Side-chain changes in a minibinder against a DUF424 protein

The binder covers a surface made mostly of β-strands, with neighbouring loops and a short helix, on a DUF424 domain-containing protein from Euryarchaeota. All structures and binding effects described here are computed rather than measured, and may be mistaken.

The target sequence, possibly a single domain of the protein, is: MLLRIHRSADNKEVIGLCDRELIGRTFSEGEISISINEGFFGNQPTSEEEVIRVLMNGDNITIFGKRCVDLAVSHGILEPDSCRLINGIPYTTIIRI

The starting binder, 63 residues long, is: GDIVEFIIRFSDGRVVRFRTFNDVRRFLRRARRRGDLPYYFHALRPRFADGEPYEFPSRLVIR

The two are predicted to dock like this:
Amino acid sequence: MLLRIHRSADNKEVIGLCDRELIGRTFSEGEISISINEGFFGNQPTSEEEVIRVLMNGDNITIFGKRCVDLAVSHGILEPDSCRLINGIPYTTIIRI
Amino acid sequence: GDIVEFIIRFSDGRVVRFRTFNDVRRFLRRARRRGDLPYYFHALRPRFADGEPYEFPSRLVIR
């Protein structure tokens, strides 16, 4: 799993989380096209334990991939059917308000 | 920080821009109080300081 933490102008975390094997790929379905941008998701392999800590505490998390989504679901962070699919791959953005 | 703006695009074509994440949260809290969140699509797109928005057209999960 790849994890990247960005900072907003008001110093809030903006988090990208994706399955490692998906980086640099582009997925298209209908009018939707999603590129797994290294600038947003990074290239830093991250332990499952660290990913769980970020999922528990983050307020703005963009998630792409079955492995990352299944981890979030298994820890009660996402509901099983809360994600959209592109080419069968689950993705979403979690915002805590 | 490297994220300088947030852009929300609604299913009806409206676009709203925010400089800070706290402004996004404030907007979404008001929309939730009005009952608006279940009825329209959101795409929250962060913009980097180098000028290009990251195009990640996802529906939001609001917590």
């Amino acid at each position: 799993m790849l994890l990247r933490i960005h900072r907003s102008a008001d110093n809030k975390e903006v988090i990208g989380l994706c399955d490692r094997e998906l980086i640099g790929r582009t997925f298209s379905e209908g009018e939707i096209s999603i590129s797994i941008n290294e600038g947003f998701f990074g290239n830093q392999p991250t332990s499952e334990e660290e990913v769980i800590r970020v999922l528990m505490n983050g307020d703005n998390i963009t998630i792409f991939g079955k492995r990352c989504v299944d981890l979030a679901v298994s820890h009660g962070i996402l509901e099983p059917d809360s994600c959209r699919l592109i080419n069968g791959i689950p993705y979403t953005t979690i915002i805590r308000i | 920080g490297d994220i300088v703006e947030f852009i929300i695009r609604f299913s009806d074509g409206r676009v709203v821009r925010f400089r800070t994440f706290n402004d996004v949260r404030r907007f979404l809290r008001r929309a939730r109080r009005r009952g608006d969140l279940p009825y329209y699509f959101h795409a929250l797109r962060p913009r980097f300081a180098d000028g290009e928005p990251y195009e990640f057209p996802s529906r939001l999960v609001i917590r």

Both ends of the binder pair with the target through backbone hydrogen bonds: D2 and I3 with the stretch from target R7 to A9, and V61 and R63 with the stretch from target T93 to I97. Between them, the binder's helix rests against target D10, I95 and I97, while its Y54 and F56 cover the aromatic patch around target F40 and F41. Each mutant is compared with the baseline, the best design so far, and swaps always name binder residues.

The first mutant, L28N+R29M+I62V, replaces residues that all lie against target I97, with L28 and I62 also reaching target I95. The calculation strongly disfavors it and finds no reliable placement for the binder. A polar asparagine in place of leucine plausibly spoils this hydrophobic contact, although the swaps are not tested separately.

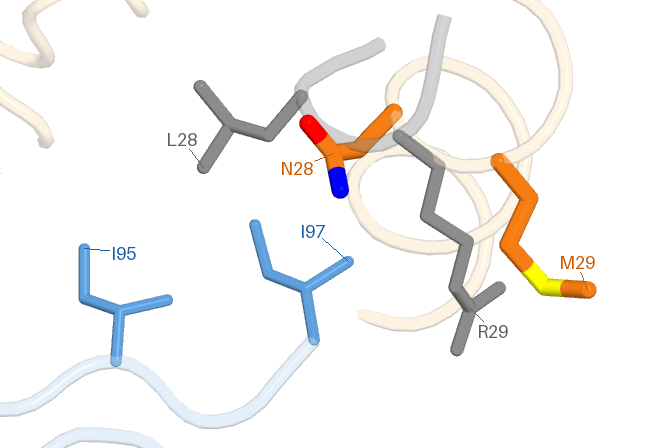
L28N and R29M beside target I95 and I97, with old side chains in gray, new ones in orange and target residues in blue. Dashes in these pictures mark polar contacts in a single prediction; the text counts only contacts that most of the models share.

In D2L+R59P+V61N, the outgoing aspartate hydrogen-bonds to target H6 and R7, the arginine leans on target R84, and the valine sits among target L78, T92 and I94. This mutant is neither favored nor disfavored, so the baseline stands. L2 nearly leaves the surface, but binder G1 takes up bonds to the same residues, P59 adds backbone pairing with target T93, and N61 keeps the strand paired. Gains and losses may cancel.

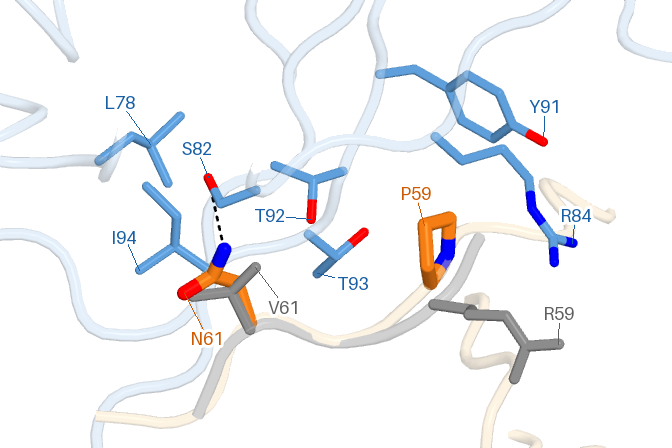
V61N and R59P with target L78, R84, T92, T93 and I94.

S58T+V61N+I62V combines the same swap at 61 with changes to a serine bonded to target T93 and an isoleucine touching target I95 and I97. The calculation favors it, and all three swaps enter the baseline. T58 trades its hydrogen bond for contact with target R84, N61 bonds to target T92 and the backbone of S82, and V62 retains target I97. Asparagine may suit this partly polar site, but it brings no net gain in the previous mutant and cannot take the credit alone.

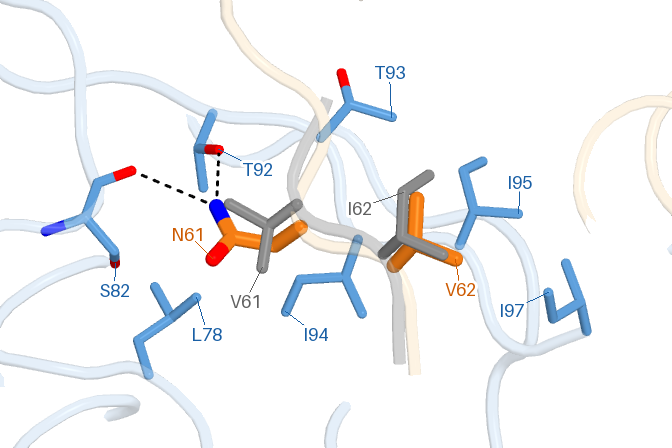
V61N and I62V near target S82, T92, I95 and I97.

Next, D2L+H42L+R63T alters the aspartate at target H6, a histidine against target T93, and an arginine that bonds to the backbone of target I77 and lies beside the like-charged R96. The result is disfavored. Both leucines make only glancing contact, and T63 keeps just its backbone pairing. Threonine removes the charge conflict but is probably too short to replace the arginine's contacts.

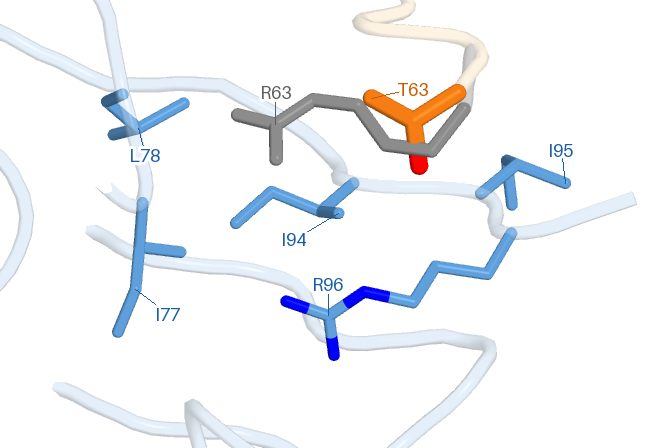
R63T with target I77, I95 and R96.

F6L+L44T+T58W changes the phenylalanine over target S8 and V14, the leucine on target F40, and the threonine against target R84, Y91 and T92. It is disfavored by a wide margin. The binder shifts, none of the new side chains settles on the target, and D2 loses its bonds to target H6 and R7. Smaller residues at 6 and 44 may leave gaps, while tryptophan may be too bulky for the loop.

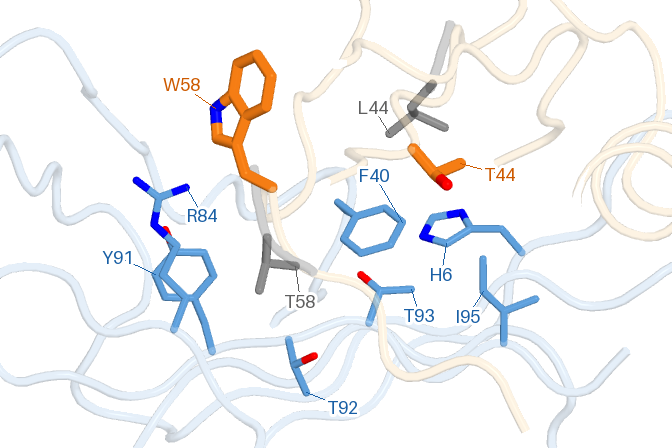
T58W and L44T with target F40, R84, Y91 and I95.

In F48Y+R59E+R63Q, the first two residues have little or no contact in the baseline, whereas R63 lies against target R96. The calculation favors this mutant, which becomes the baseline with all three swaps. Q63 keeps the backbone pairing and the bond to target I77, touches target I94, and hydrogen-bonds to target R96. Since Y48 and E59 remain largely uninvolved, the likeliest explanation is that a long, neutral side chain turns a repulsion into a hydrogen bond, though no mutant isolates this swap.

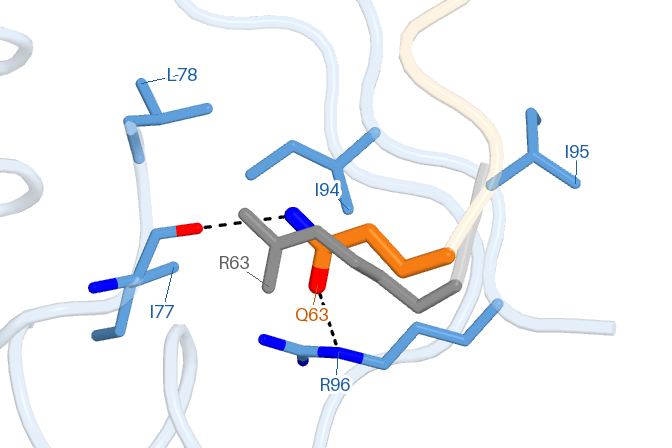
R63Q with target I77, I94 and R96.

Y54S+T58I+E59N replaces a tyrosine spread over target N37, G39 and F40, a threonine on target Y91 and T92, and the loosely placed glutamate. The combination is disfavored. I58 reaches target T93 and N59 forms hydrogen bonds with target S82, R84, T92 and T93, but S54 scarcely meets the surface and binder F56 leaves target F40 and F41. The new polar bonds apparently do not repay the loss of aromatic packing.

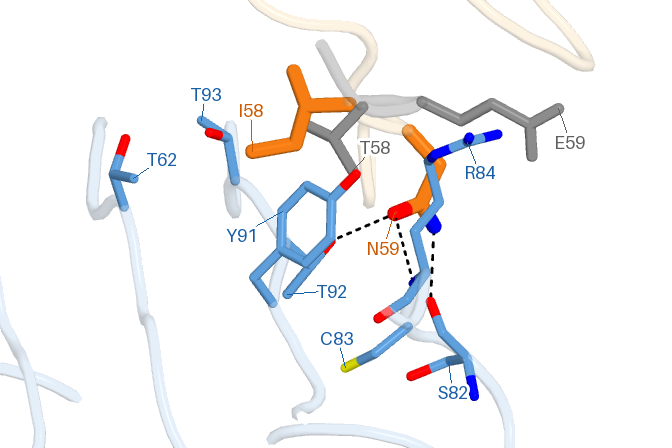
E59N and T58I among target S82, R84, Y91, T92 and T93.

I3V+L44F+L60I exchanges hydrophobic residues for others, at sites touching target H6 and V14, target F40, and target T93 and I95, respectively. The calculation disfavors the exchange. V3 and F44 keep their predecessors' partners, while I60 holds target I95 but loses T93. Branching close to the backbone may fit poorly at 60, although such modest changes do not clearly explain the result.

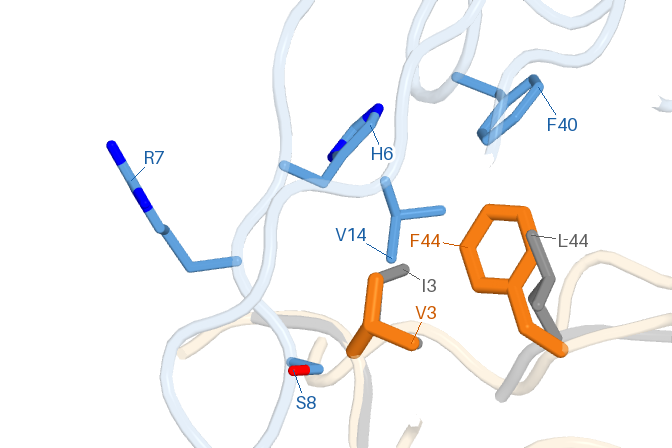
I3V and L44F with target H6, R7, V14 and F40.

With G1S+I3V+R25Q, the swaps fall on a glycine at the fringe of the interface, the isoleucine over target H6 and V14, and an arginine that touches target I97 and bonds to the backbone of R96. This mutant is also disfavored. S1 and V3 both reach target S8, and Q25 preserves the arginine's contacts, so the local picture offers no explanation. Farther away, binder Y54 loses target G39 and binder F56 loses target F40, which may matter more.

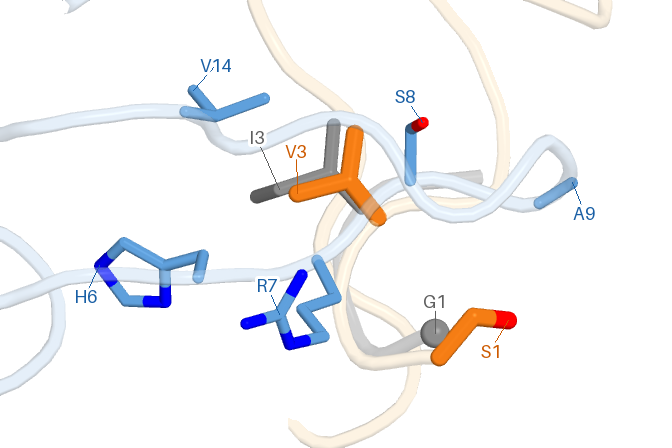
I3V and G1S beside target H6, R7, S8, A9 and V14.

I3N+F21L+L60N involves the isoleucine on target H6 and V14, the phenylalanine lodged among target K12, D59, N60 and I95, and the leucine on target T93 and I95. It is heavily disfavored, and no dependable model of the complex emerges. Making two hydrophobic residues polar while removing an aromatic ring probably undermines several parts of the interface at once.

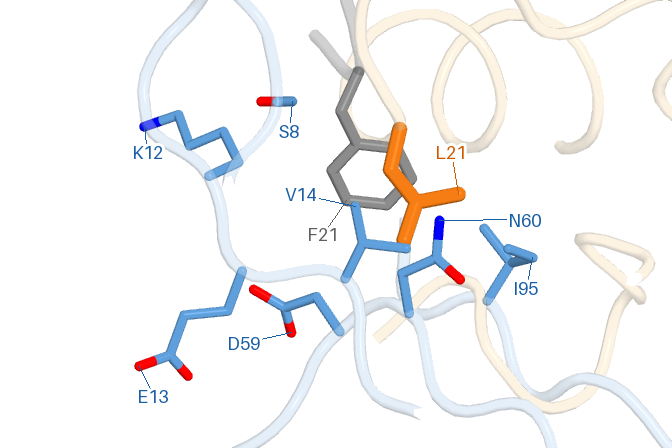
F21L, with the mutant laid onto the earlier design's pose, among target K12, D59, N60 and I95.

Before the swaps F6L+R29M+E55Y, the phenylalanine covers target S8 and V14, the arginine rests on target I97, and the glutamate grazes target I34. The calculation disfavors the mutant. M29 maintains its contact, Y55 finds no stable partner, and L6 only skims the surface, while the backbone bond from binder F21 moves from target D10 to S8. Leucine may be too small to fill the space of the ring.

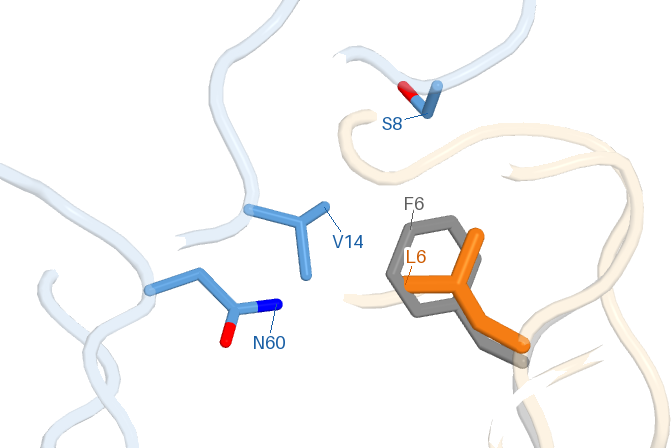
F6L facing target S8, V14 and N60.

F6H+E59V+Q63K changes the same phenylalanine, the glutamate near target T92, and the glutamine bonded to target R96. The baseline is again favored over the mutant. Binder H6 bonds to target S8 but gives up V14, and binder D2 loses its hold on target H6, although V59 gains backbone bonds. K63 still touches target R96 without hydrogen-bonding to it, so both a restored positive charge and poorer packing at 6 could contribute.

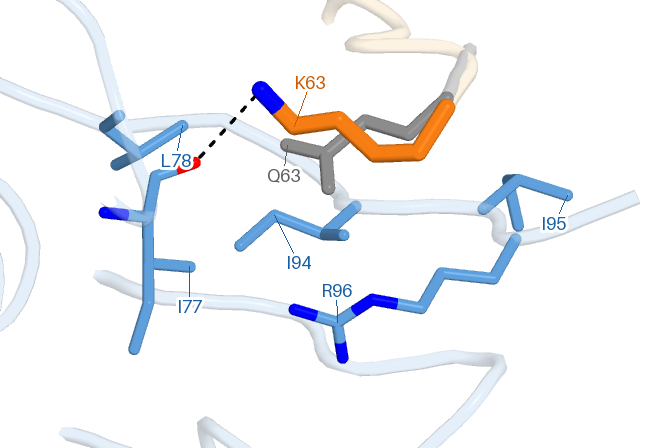
Q63K near target I77, I94 and R96.

In F6Q+F56N+N61M, the departing rings cover target S8 and V14 and target F40, F41 and T62, while the asparagine lies on target I94. The calculation comes down strongly against this set. Q6 bonds to target N60 and M61 touches target L78 and S82, but N56 makes almost no contact. The loss of both aromatic side chains is the probable cause, since amides are poor substitutes on nonpolar surfaces.

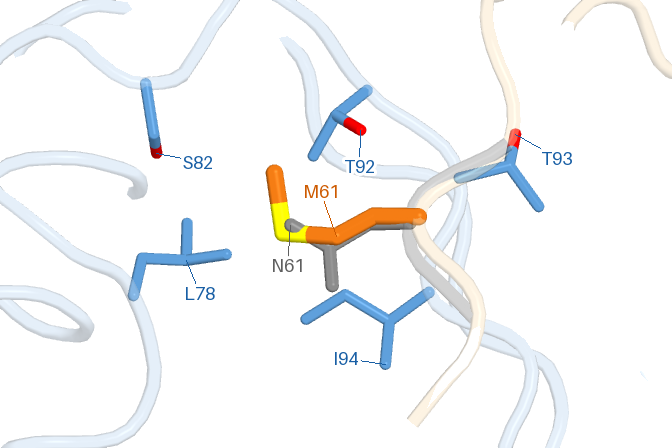
N61M with target L78, S82 and I94.

T58S+L60V+Q63R returns two positions, touching target Y91 and T92 and target R96, to their starting residues and shortens the leucine on target T93 and I95. It is disfavored. S58 exchanges target T92 for R84, V60 loses target T93, and R63 meets target R96 without the hydrogen bond. The pattern is consistent with a preference for leucine at 60 and glutamine at 63.

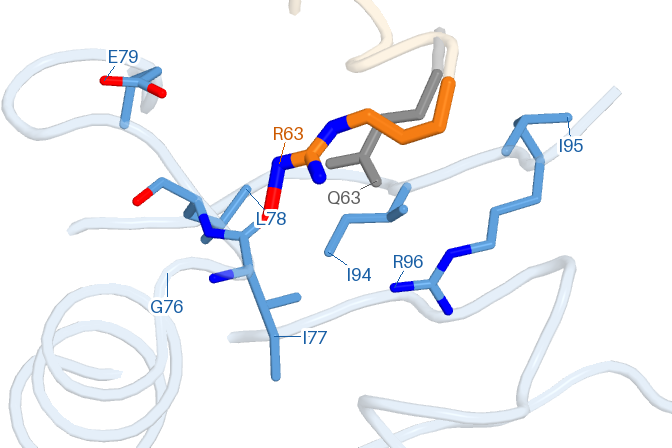
Q63R beside target I77, I95 and R96.

D2S+N61V+V62M acts on both ends of the binder, where the aspartate bonds to target H6 and R7, the asparagine pairs with target T93 and I95, and the valine touches target I97. The mutant is strongly disfavored. S2 and M62 hardly reach the target, and V61 touches target L78 and I94 but loses its backbone pairing. Valine pairs normally here in the starting design, so the disruption probably arises from the other swaps or the combination.

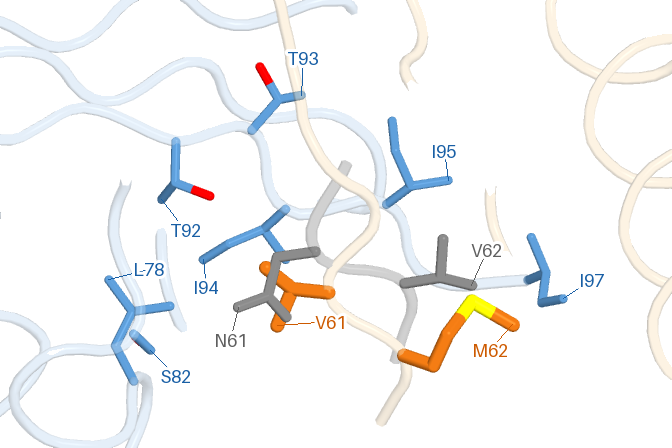
N61V and V62M along target L78, T93, I94, I95 and I97.

G1Y+L28W+Y54T replaces the peripheral glycine, the leucine spanning target I95 and I97, and the tyrosine on target N37, G39 and F40. The calculation disfavors it sharply. Y1 gains contact with target R7, S8 and A9, but W28 retains only target I97 and T54 has no lasting contact. Added packing at the terminus seems unable to offset losses at the helix and the aromatic patch.

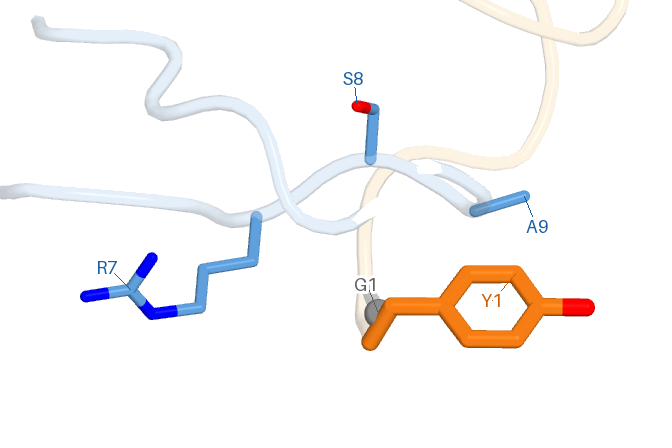
G1Y next to target R7, S8 and A9.

In F56P+T58S+N61V, the old residues contact target F40, F41 and T62, target Y91 and T92, and target I94, respectively. This mutant is strongly disfavored. V61 stays paired with the target strand, whereas P56 and S58 merely brush the surface. Proline removes the aromatic ring and a backbone NH from a strand position, making it the most plausible source of the loss.

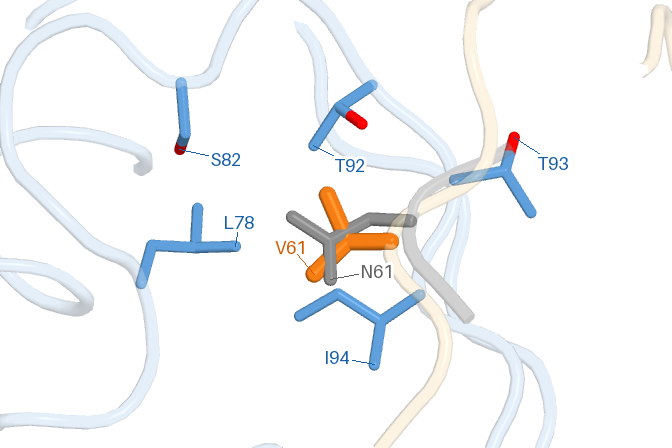
N61V with target L78, T92, T93 and I94.

The best design overall carries F48Y+S58T+R59E+V61N+I62V+R63Q. It is favored over the start, and its interface is predicted with confidence.

Its sequence is: GDIVEFIIRFSDGRVVRFRTFNDVRRFLRRARRRGDLPYYFHALRPRYADGEPYEFPTELNVQ

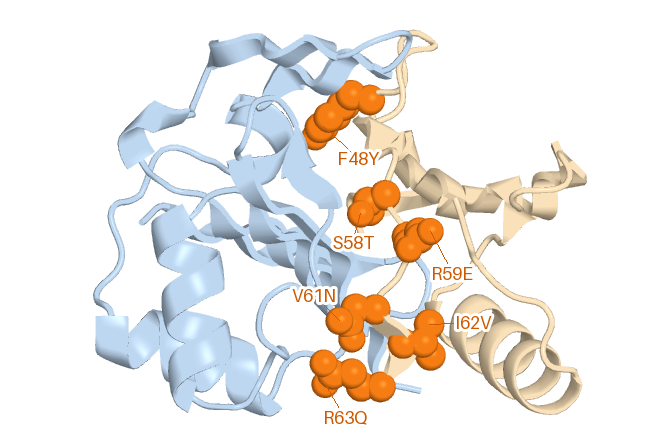
The whole final complex, with the target in pale blue, the binder in pale orange and side chains that differ from the start as orange spheres.

Because the swaps always come in groups, preferences at single positions remain inferences. The predictions favor a binder that pairs its backbone with the target at both ends, with D2 and I3 beside target H6 to A9 and residues 61 to 63 along target T93 to I97. They favor aromatic side chains at binder positions 6, 21, 54 and 56, the latter two over the patch around target F40, and leucines at 28 and 60 against target I95. Near the binder's C-terminus, the favored combination is T58, N61 and V62, with a long, neutral hydrogen-bonding residue at 63 facing target R96. The predictions argue against shrinking the aromatic residues, making the hydrophobic positions polar, placing tryptophan at 28 or 58, or putting a positive charge at 63, and they do not reward extra loop or terminal contacts gained at the expense of existing packing.